The target is a four helix bundle protein from the Microgenomates group; the sequence shown may be one domain of it.

Target sequence: MDSFNFEKLTVWQKSLDFIELIYEISKKFPFEERFGLQSQLRRAAVSIALNIAEGSGRSTQKDFKRFIHDSIGSLRETITCLHIAKKLHYLKENQFNQAYQDGIEISKMLFGLVKKLNN

Starting binder sequence: SRRARRRRRRRFDIIRAARLEFRYVERFNRYFHARDFDRAERVIRELYRAMRRLRFSDPDLKRMILDAIRDDLPALRRYARRARRRARRRGRR

The predicted pose of the binder on its target:
């Protein structure tokens, strides 16, 4: 076996693409945000993937589901940071729209996974 | 595939580097918002040294990340100079 089971999850793969996008669009934030909003946005995005991976290693579906809910919380934090960045004019509208739509896609996948784990 | 494995290793490098950086954020911000730019700079230098010790699978990515942290030093110094000029102008009013 050449990979961990979570690496085969589509939502995890999409979360990595999302992290790359978040790093790219936040690159030009002003320096006062380097360890402020920029860091918070990137941390929240990274946490989405980390929670999926952590949950997939748990022995029960109840534990796995708990981590997926934590991932959903991290996604909500990411979306909030994106709205703040837009309001402060750190993002172009097309950058915000792309990240927002990718966030919606990941949200749908995470809720779908929760539903699957309820069975 | 070889390409998929390299892309996966690079992404894990990014995550590990981000987790290390997040450990320095609170202390940097405490000094930065107190306008203690000398101590804020020391935090950036500590981060640089810690990041240099971190093992990366992709050495080009490591170099890019270290360069970005090193560039934070002159960026902070420019910010500090602008902040000092603003304080002098407000003091003249």
């Amino acid at each position: 076996m050449d990979s961990f089971n979570f690496e085969k999850l589509t939502v995890w793969q999409k979360s990595l693409d999302f992290i790359e996008l978040i790093y790219e669009i936040s690159k030009k934030f002003p320096f006062e945000e380097r360890f402020g909003l920029q860091s918070q946005l990137r941390r929240a995005a990274v946490s989405i993937a980390l929670n999926i991976a952590e949950g997939s290693g748990r022995s029960t579906q109840k534990d796995f589901k708990r981590f997926i809910h934590d991932s959903i919380g991290s996604l909500r934090e990411t979306i909030t940071c994106l709205h703040i960045a837009k309001k402060l004019h750190y993002l172009k509208e097309n950058q915000f729209n792309q990240a927002y739509q990718d966030g919606i896609e990941i949200s749908k996948m995470l809720f779908g996974l929760v539903k699957k784990l309820n069975n | 595939s070889r390409r998929a494995r390299r892309r996966r290793r690079r992404r894990f490098d990014i995550i590990r580097a981000a987790r290390l950086e997040f450990r320095y954020v609170e202390r940097f911000n405490r000094y930065f918002h107190a306008r203690d730019f000398d101590r804020a700079e020391r935090v950036i230098r500590e981060l640089y040294r810690a990041m240099r010790r971190l093992r990366f699978s992709d050495p080009d990515l490591k170099r890019m990340i270290l360069d970005a942290i090193r560039d934070d030093l002159p960026a902070l110094r420019r910010y500090a100079r602008r902040a000092r000029r603003r304080a002098r102008r407000r003091g003249r009013r």

All structures and binding outcomes described here are computed predictions, and none comes from an experiment.

## Design 1: positions 21, 22 and 76

E21I+F22L+L76D is predicted to bind far worse than the parent, the best design so far, which here is the starting minibinder. In the parent's first helix, Glu21 forms a salt bridge with target Arg34, and Phe22 lies against target Arg42 and Arg43. Leu76, in the third helix, touches target Phe31. The variant removes a charge partner, shrinks an aromatic side chain and puts an acid in a nonpolar contact. It yields no reliable pose, and the three effects cannot be separated.

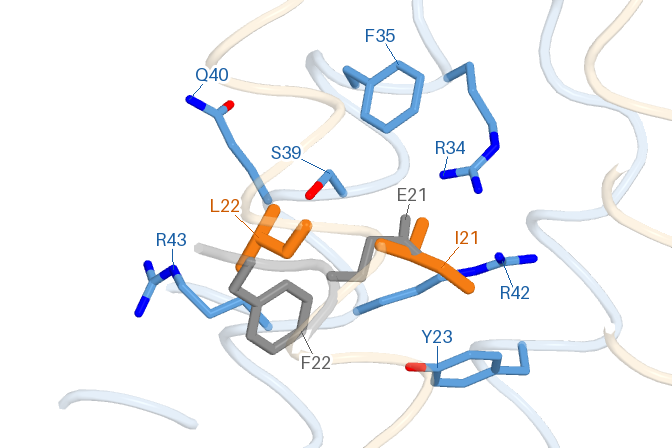
F22L and E21I, laid onto the parent's pose near target Arg34, Arg42 and Arg43, with old side chains gray, new ones orange and target residues blue. In every panel, a dashed line is a polar contact in that particular model; only those that persist from model to model count as bonds in the text.

## Design 2: positions 22, 29 and 72

F22Y+N29L+D72F comes out far behind in the prediction. The parent's Asn29 hydrogen-bonds to the backbone of target Phe35, and its Asp72 pairs with target Arg34 while touching Phe31. Leucine and phenylalanine cannot supply these polar interactions, and Tyr22 adds a hydroxyl that needs a partner. Any of these could matter, but the model cannot place the variant with confidence.

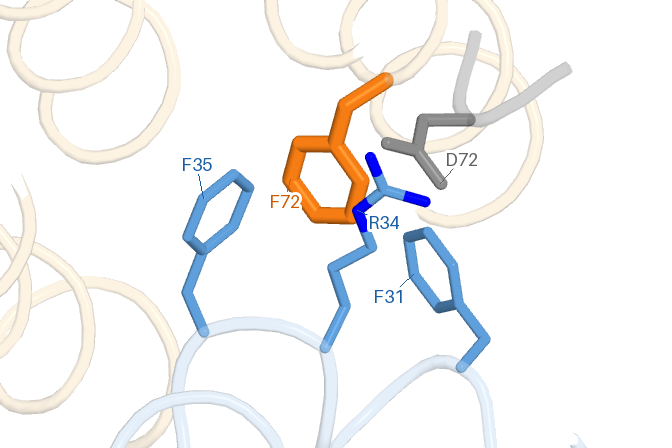
D72F beside target Phe31, Arg34 and Phe35.

## Design 3: positions 12, 29 and 72

F12Y+N29L+D72S is also computed to be strongly unfavorable, again without a dependable pose. Binder Phe12, which rests on target Phe6 and Trp12, gains a hydroxyl, while position 72 stays polar but loses its charge. Like design 2, this variant gives up both the Asn29 hydrogen bond and the Asp72 salt bridge, which suggests that at least one is important.

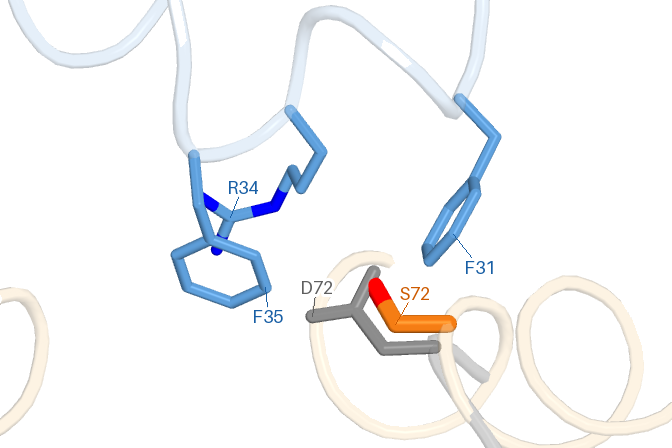
D72S beside target Phe31, Arg34 and Phe35.

## Design 4: position 8

R8L is predicted to stabilize the complex. Arg8, early in the binder's first helix, only grazes target Glu7, whereas Leu8 settles against target Trp12. The likely benefit is that a flexible, little-used charge gives way to a nonpolar group that covers part of the indole ring. This design becomes the parent.

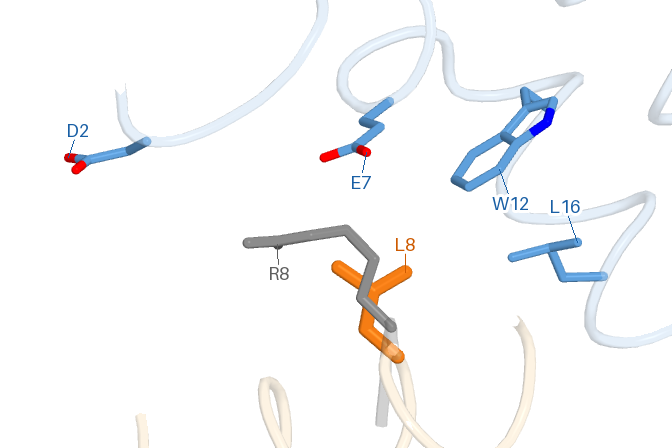
R8L with target Glu7, Trp12 and Leu16.

## Design 5: position 25

V25L is markedly inferior by the score. Val25, in the binder's first helix, contacts target Phe35; leucine keeps that contact and reaches target Ser39 as well. Farther away, binder Arg11 loses its salt bridge to target Glu20. The longer side chain may shift the helix out of its preferred position, so an added contact need not mean a better fit. Val25 stays.

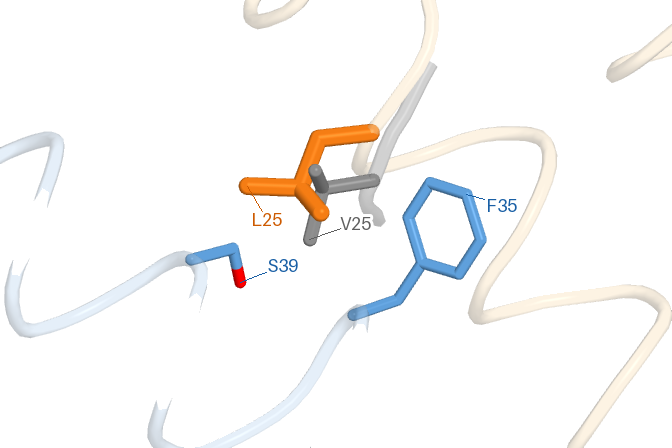
V25L beside target Phe35 and Ser39.

## Design 6: position 29

With N29Y, the binder is predicted to bind much worse. Asn29 both lies against target Phe35 and hydrogen-bonds to its backbone, but Tyr29 makes no such bond and hardly reaches the residue. A new contact between binder Phe32 and target Glu32 does not compensate. This single substitution suggests that the loop holding Phe35 needs a compact polar partner here, consistent with both designs containing Leu29.

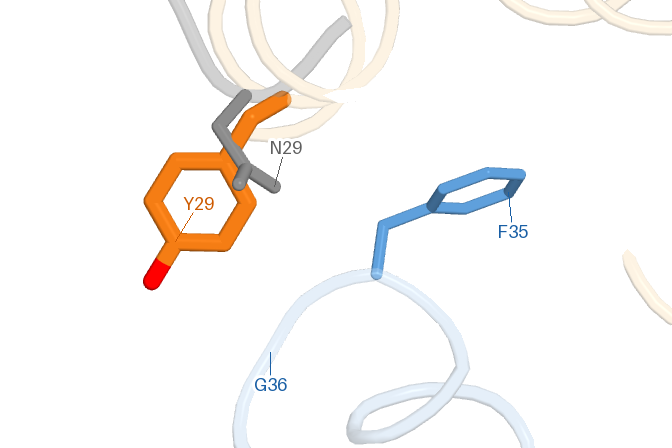
N29Y next to target Phe35 and Gly36.

## Design 7: positions 47, 75 and 76

L47Y+A75G+L76Y is predicted to destabilize the complex severely. In the binder's second helix, a faint contact from Leu47 to target Phe35 becomes an equally faint one from Tyr47 to Arg34. In the third, Tyr76 still meets target Phe31, but Gly75 gives up most of alanine's contact with that ring. Binder Ala18 and Phe22 gain contact with target Val46. The missing methyl group or crowding by the tyrosines could be responsible, and the substitutions are not tested separately.

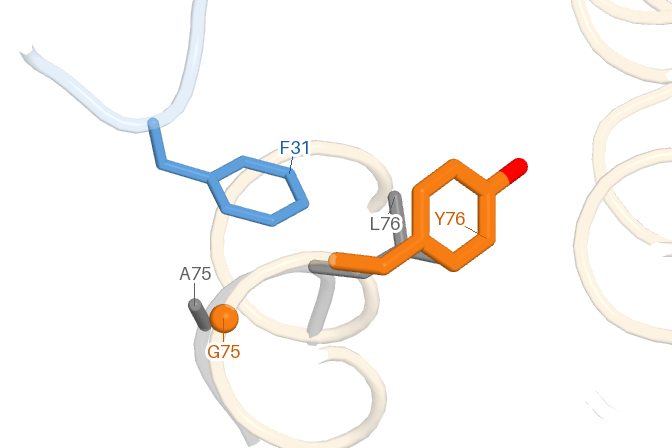
L76Y and A75G around target Phe31.

## Design 8: positions 8, 18 and 28

L8R+A18I+F28L comes out behind the parent in the prediction. Restoring Arg8 removes the contact with target Trp12, while Leu28 keeps phenylalanine's contact with target Phe35. Ile18 presses against target Tyr23, Arg42 and Val46, where alanine only brushes Tyr23 and Val46. Target Glu20 switches its salt bridge from binder Arg11 to Arg10, and binder Ile14 and Ile15 gain contacts. Undoing design 4 probably contributes to the decline, leaving the effects of Ile18 and Leu28 uncertain.

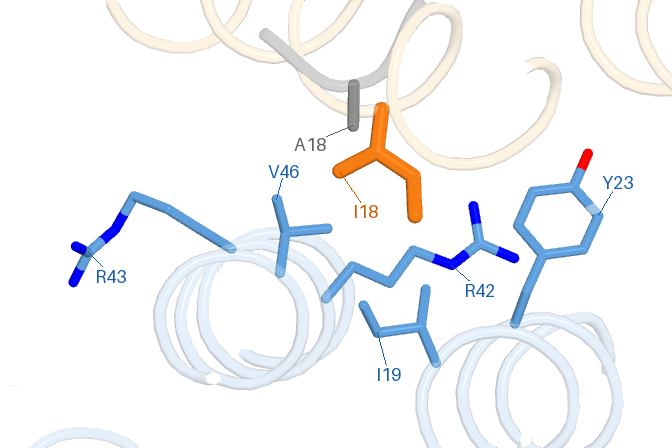
A18I among target Tyr23, Arg42 and Val46.

## Design 9: positions 11 and 19

R11Q+R19Q is computed to be strongly favorable. Arg11, in the binder's first helix, forms salt bridges with target Asp17 and Glu20. Gln11 instead hydrogen-bonds to Asp17 and still lies against Leu16 and Glu20, while Gln19 loosens the contact with target Leu50.

Elsewhere, binder Arg10 pairs with Glu20, and binder Ile15 and Phe22 gain contact with target Ile19 and Val46, respectively. Shorter, neutral side chains may let this arginine-rich helix seat more closely. Both substitutions are carried forward.

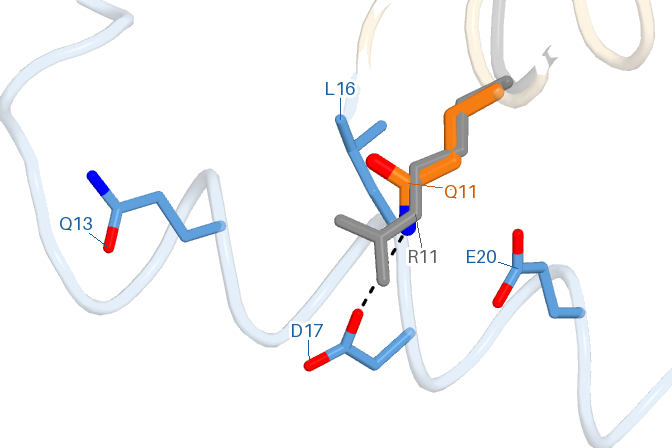
R11Q with target Leu16, Asp17 and Glu20.

## Design 10: position 18

A18G is superior by the score and joins the parent. Binder Ala18 skims target Tyr23 and Val46, and glycine retains only the light touch on Tyr23. No new contact explains the gain. Glycine usually costs helix stability, but removing the methyl group may ease a tight approach between the two proteins.

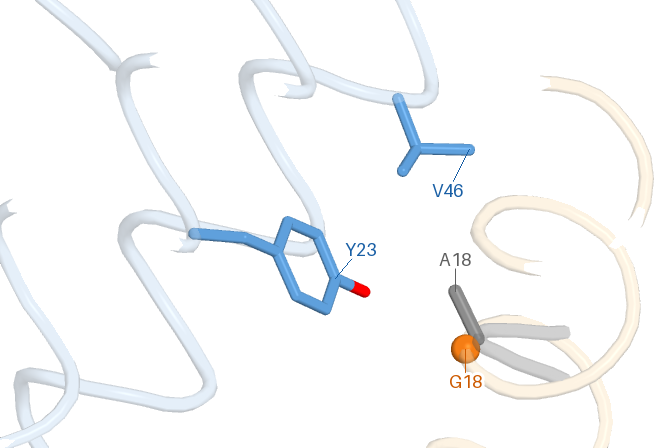
A18G facing target Tyr23 and Val46.

## Design 11: position 22

A large loss of binding is predicted for F22R. Binder Phe22 spans target Arg42, Arg43 and Val46, whereas arginine contacts only Arg43. An aromatic ring can lie along arginine side chains and cover a valine; the replacement brings positive charge to an already positive patch. Lost packing and repulsion are both plausible causes, and Phe22 is retained.

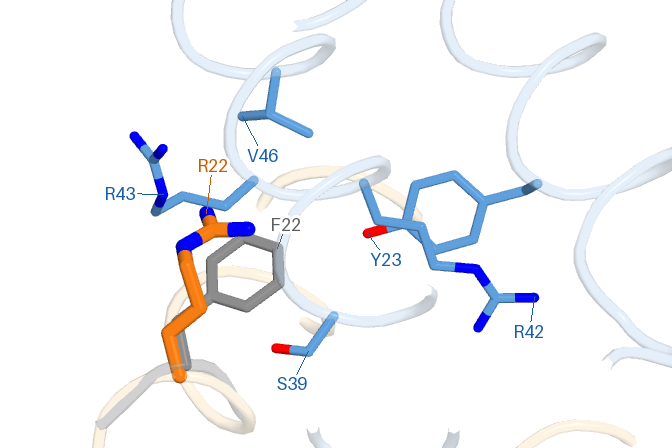
F22R among target Arg42, Arg43 and Val46.

## Design 12: position 11

Q11R is computed to be highly unfavorable. Binder Gln11 hydrogen-bonds to target Asp17 and Glu20; arginine turns these into salt bridges and keeps the packing on Leu16 and Glu20. The contacts alone do not explain the loss, though arginine may be harder to accommodate or to strip of water. This reversal isolates position 11 and supports a real contribution from glutamine in design 9.

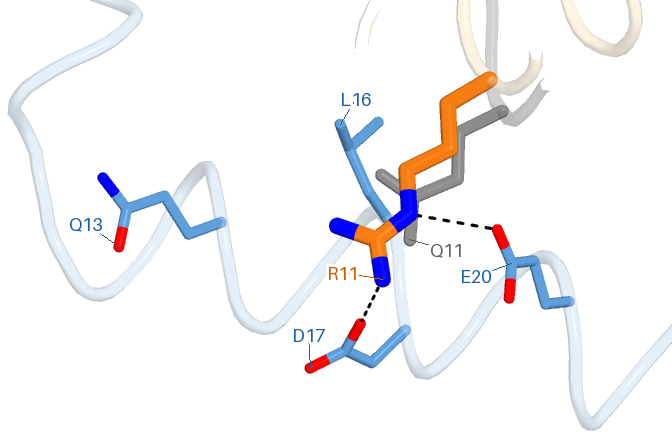
Q11R with target Leu16, Asp17 and Glu20.

## Design 13: position 15

I15V leaves predicted binding essentially unchanged. Ile15, in the binder's first helix, packs against target Ile19, while the shorter valine makes only glancing contacts with Leu16, Ile19, Val46 and Leu50. This nonpolar patch appears to tolerate the loss of one carbon. With no clear gain, the parent keeps isoleucine.

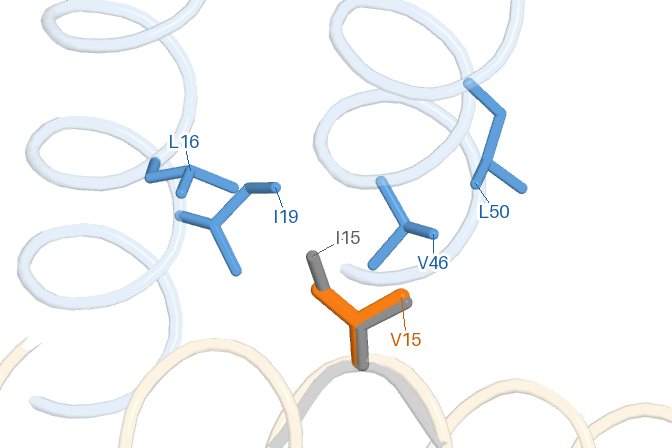
I15V facing target Leu16, Ile19, Val46 and Leu50.

## Design 14: position 32

F32E comes out about level in the prediction and is not adopted. Binder Phe32 has only a marginal contact with target Phe31, and glutamate has no persistent contact at all. Binder Tyr79 gains contact with target Glu32 as binder Leu47 loses Phe35. Tolerance of so large a chemical change suggests that position 32 is peripheral.

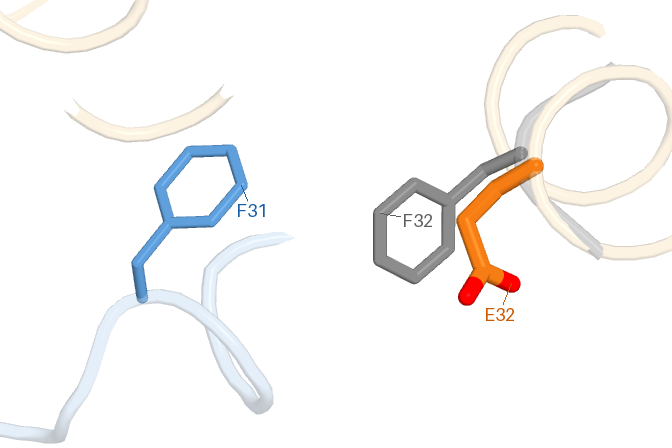
F32E near target Phe31.

## Design 15: positions 12, 64 and 68

F12L+M64E+A68E is predicted to bind better, and all three substitutions enter the parent. Binder Leu12 preserves phenylalanine's contact with target Trp12. In the third helix, Met64 and Ala68 have no lasting target contact, while the glutamates just reach target Lys27. They may provide a loose electrostatic attraction and offset the binder's positive charge, although neither forms a salt bridge. Binder Glu21 and Tyr79 also gain contact with target Phe35 and Glu32, respectively. The credit belongs to the combination.

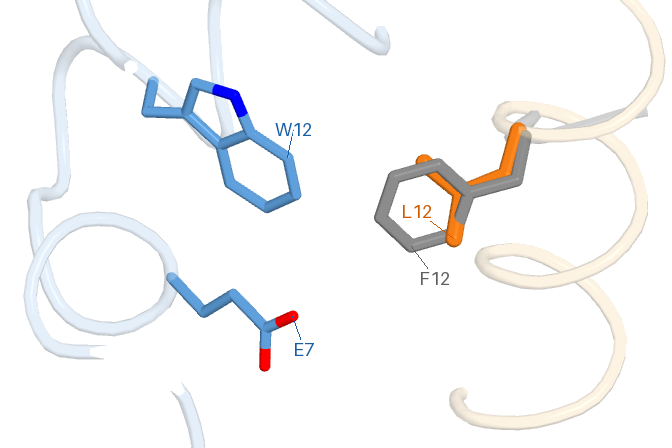
F12L beside target Glu7 and Trp12.

## Design 16: position 15

In the new parent, I15V is again computed to be neutral. Valine trades isoleucine's packing on target Ile19 for light contacts across the same patch as before, and binder Glu21 loses its contact with target Phe35. Similar outcomes in two backgrounds strengthen the inference that either branched side chain fits. Ile15 remains.

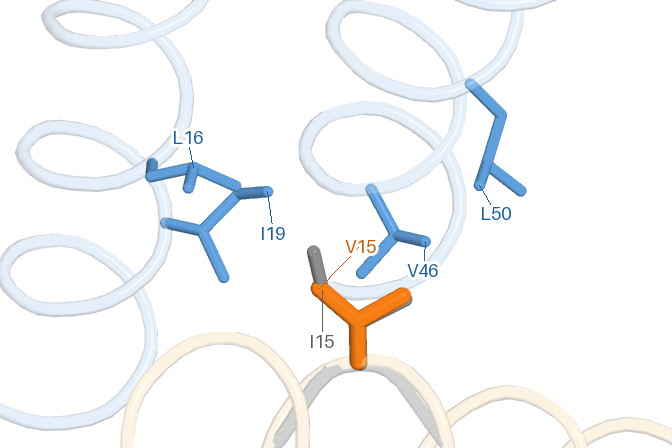
I15V with target Leu16, Ile19, Val46 and Leu50.

## Design 17: positions 11 and 18

Q11I+G18Y is inferior by the score. Binder Ile11 contacts target Leu16 and Glu20 but cannot make glutamine's hydrogen bonds to Asp17 and Glu20. Tyr18 reaches well beyond glycine, packing against target Tyr23, Arg42 and Val46 and hydrogen-bonding to Arg42.

Binder Arg10, Ile15 and Leu61 also gain contacts, but Leu8 and Leu12 both lose target Trp12, and Gln19 loses Leu50. Bulk at position 18 may displace the helix, although the lost hydrogen bonds could equally be responsible. Neither substitution is kept.

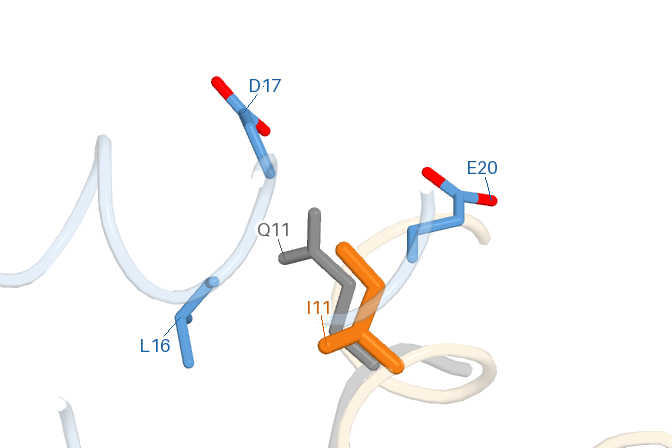
Q11I with target Leu16, Asp17 and Glu20.

## The final design

Design 15 is the best overall. It carries R8L+R11Q+F12L+A18G+R19Q+M64E+A68E, has a confidently modelled interface and is predicted to bind far better than the starting binder.

Final binder sequence: SRRARRRLRRQLDIIRAGQLEFRYVERFNRYFHARDFDRAERVIRELYRAMRRLRFSDPDLKREILDEIRDDLPALRRYARRARRRARRRGRR

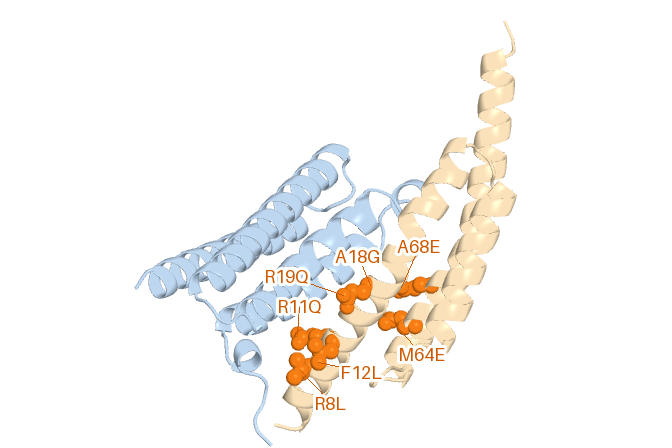
The whole final complex, with the target pale blue, the binder pale orange and the side chains that differ from the start as orange spheres.

## What the target wants from a binder

Along the binder's first helix, the predictions favor nonpolar cover for target Trp12, supplied by Leu8 and Leu12, and neutral, hydrogen-bonding Gln11 opposite target Asp17 and Glu20. Isoleucine or valine serves at position 15, glycine is preferred to alanine at 18, and Phe22 suits the patch formed by target Arg42, Arg43 and Val46.

Around target Phe35, the favored design has compact Val25 and the backbone hydrogen bond from Asn29, supported by Phe28, Ile44 and Leu47. Binder Ala75, Leu76 and Tyr79 surround target Phe31, and the acids Glu21 and Asp72 pair with target Arg34, though none of these five is tested alone. Glutamates near target Lys27 may help, while binder position 32 appears to matter little.

The predictions disfavor arginine at binder positions 8, 11 and 22, leucine at 25 and tyrosine at 29. Bulk at position 18 is also suspect, although it appears only alongside other substitutions. On this surface, they favor close fit and well-placed hydrogen bonds over simply adding contacts or salt bridges.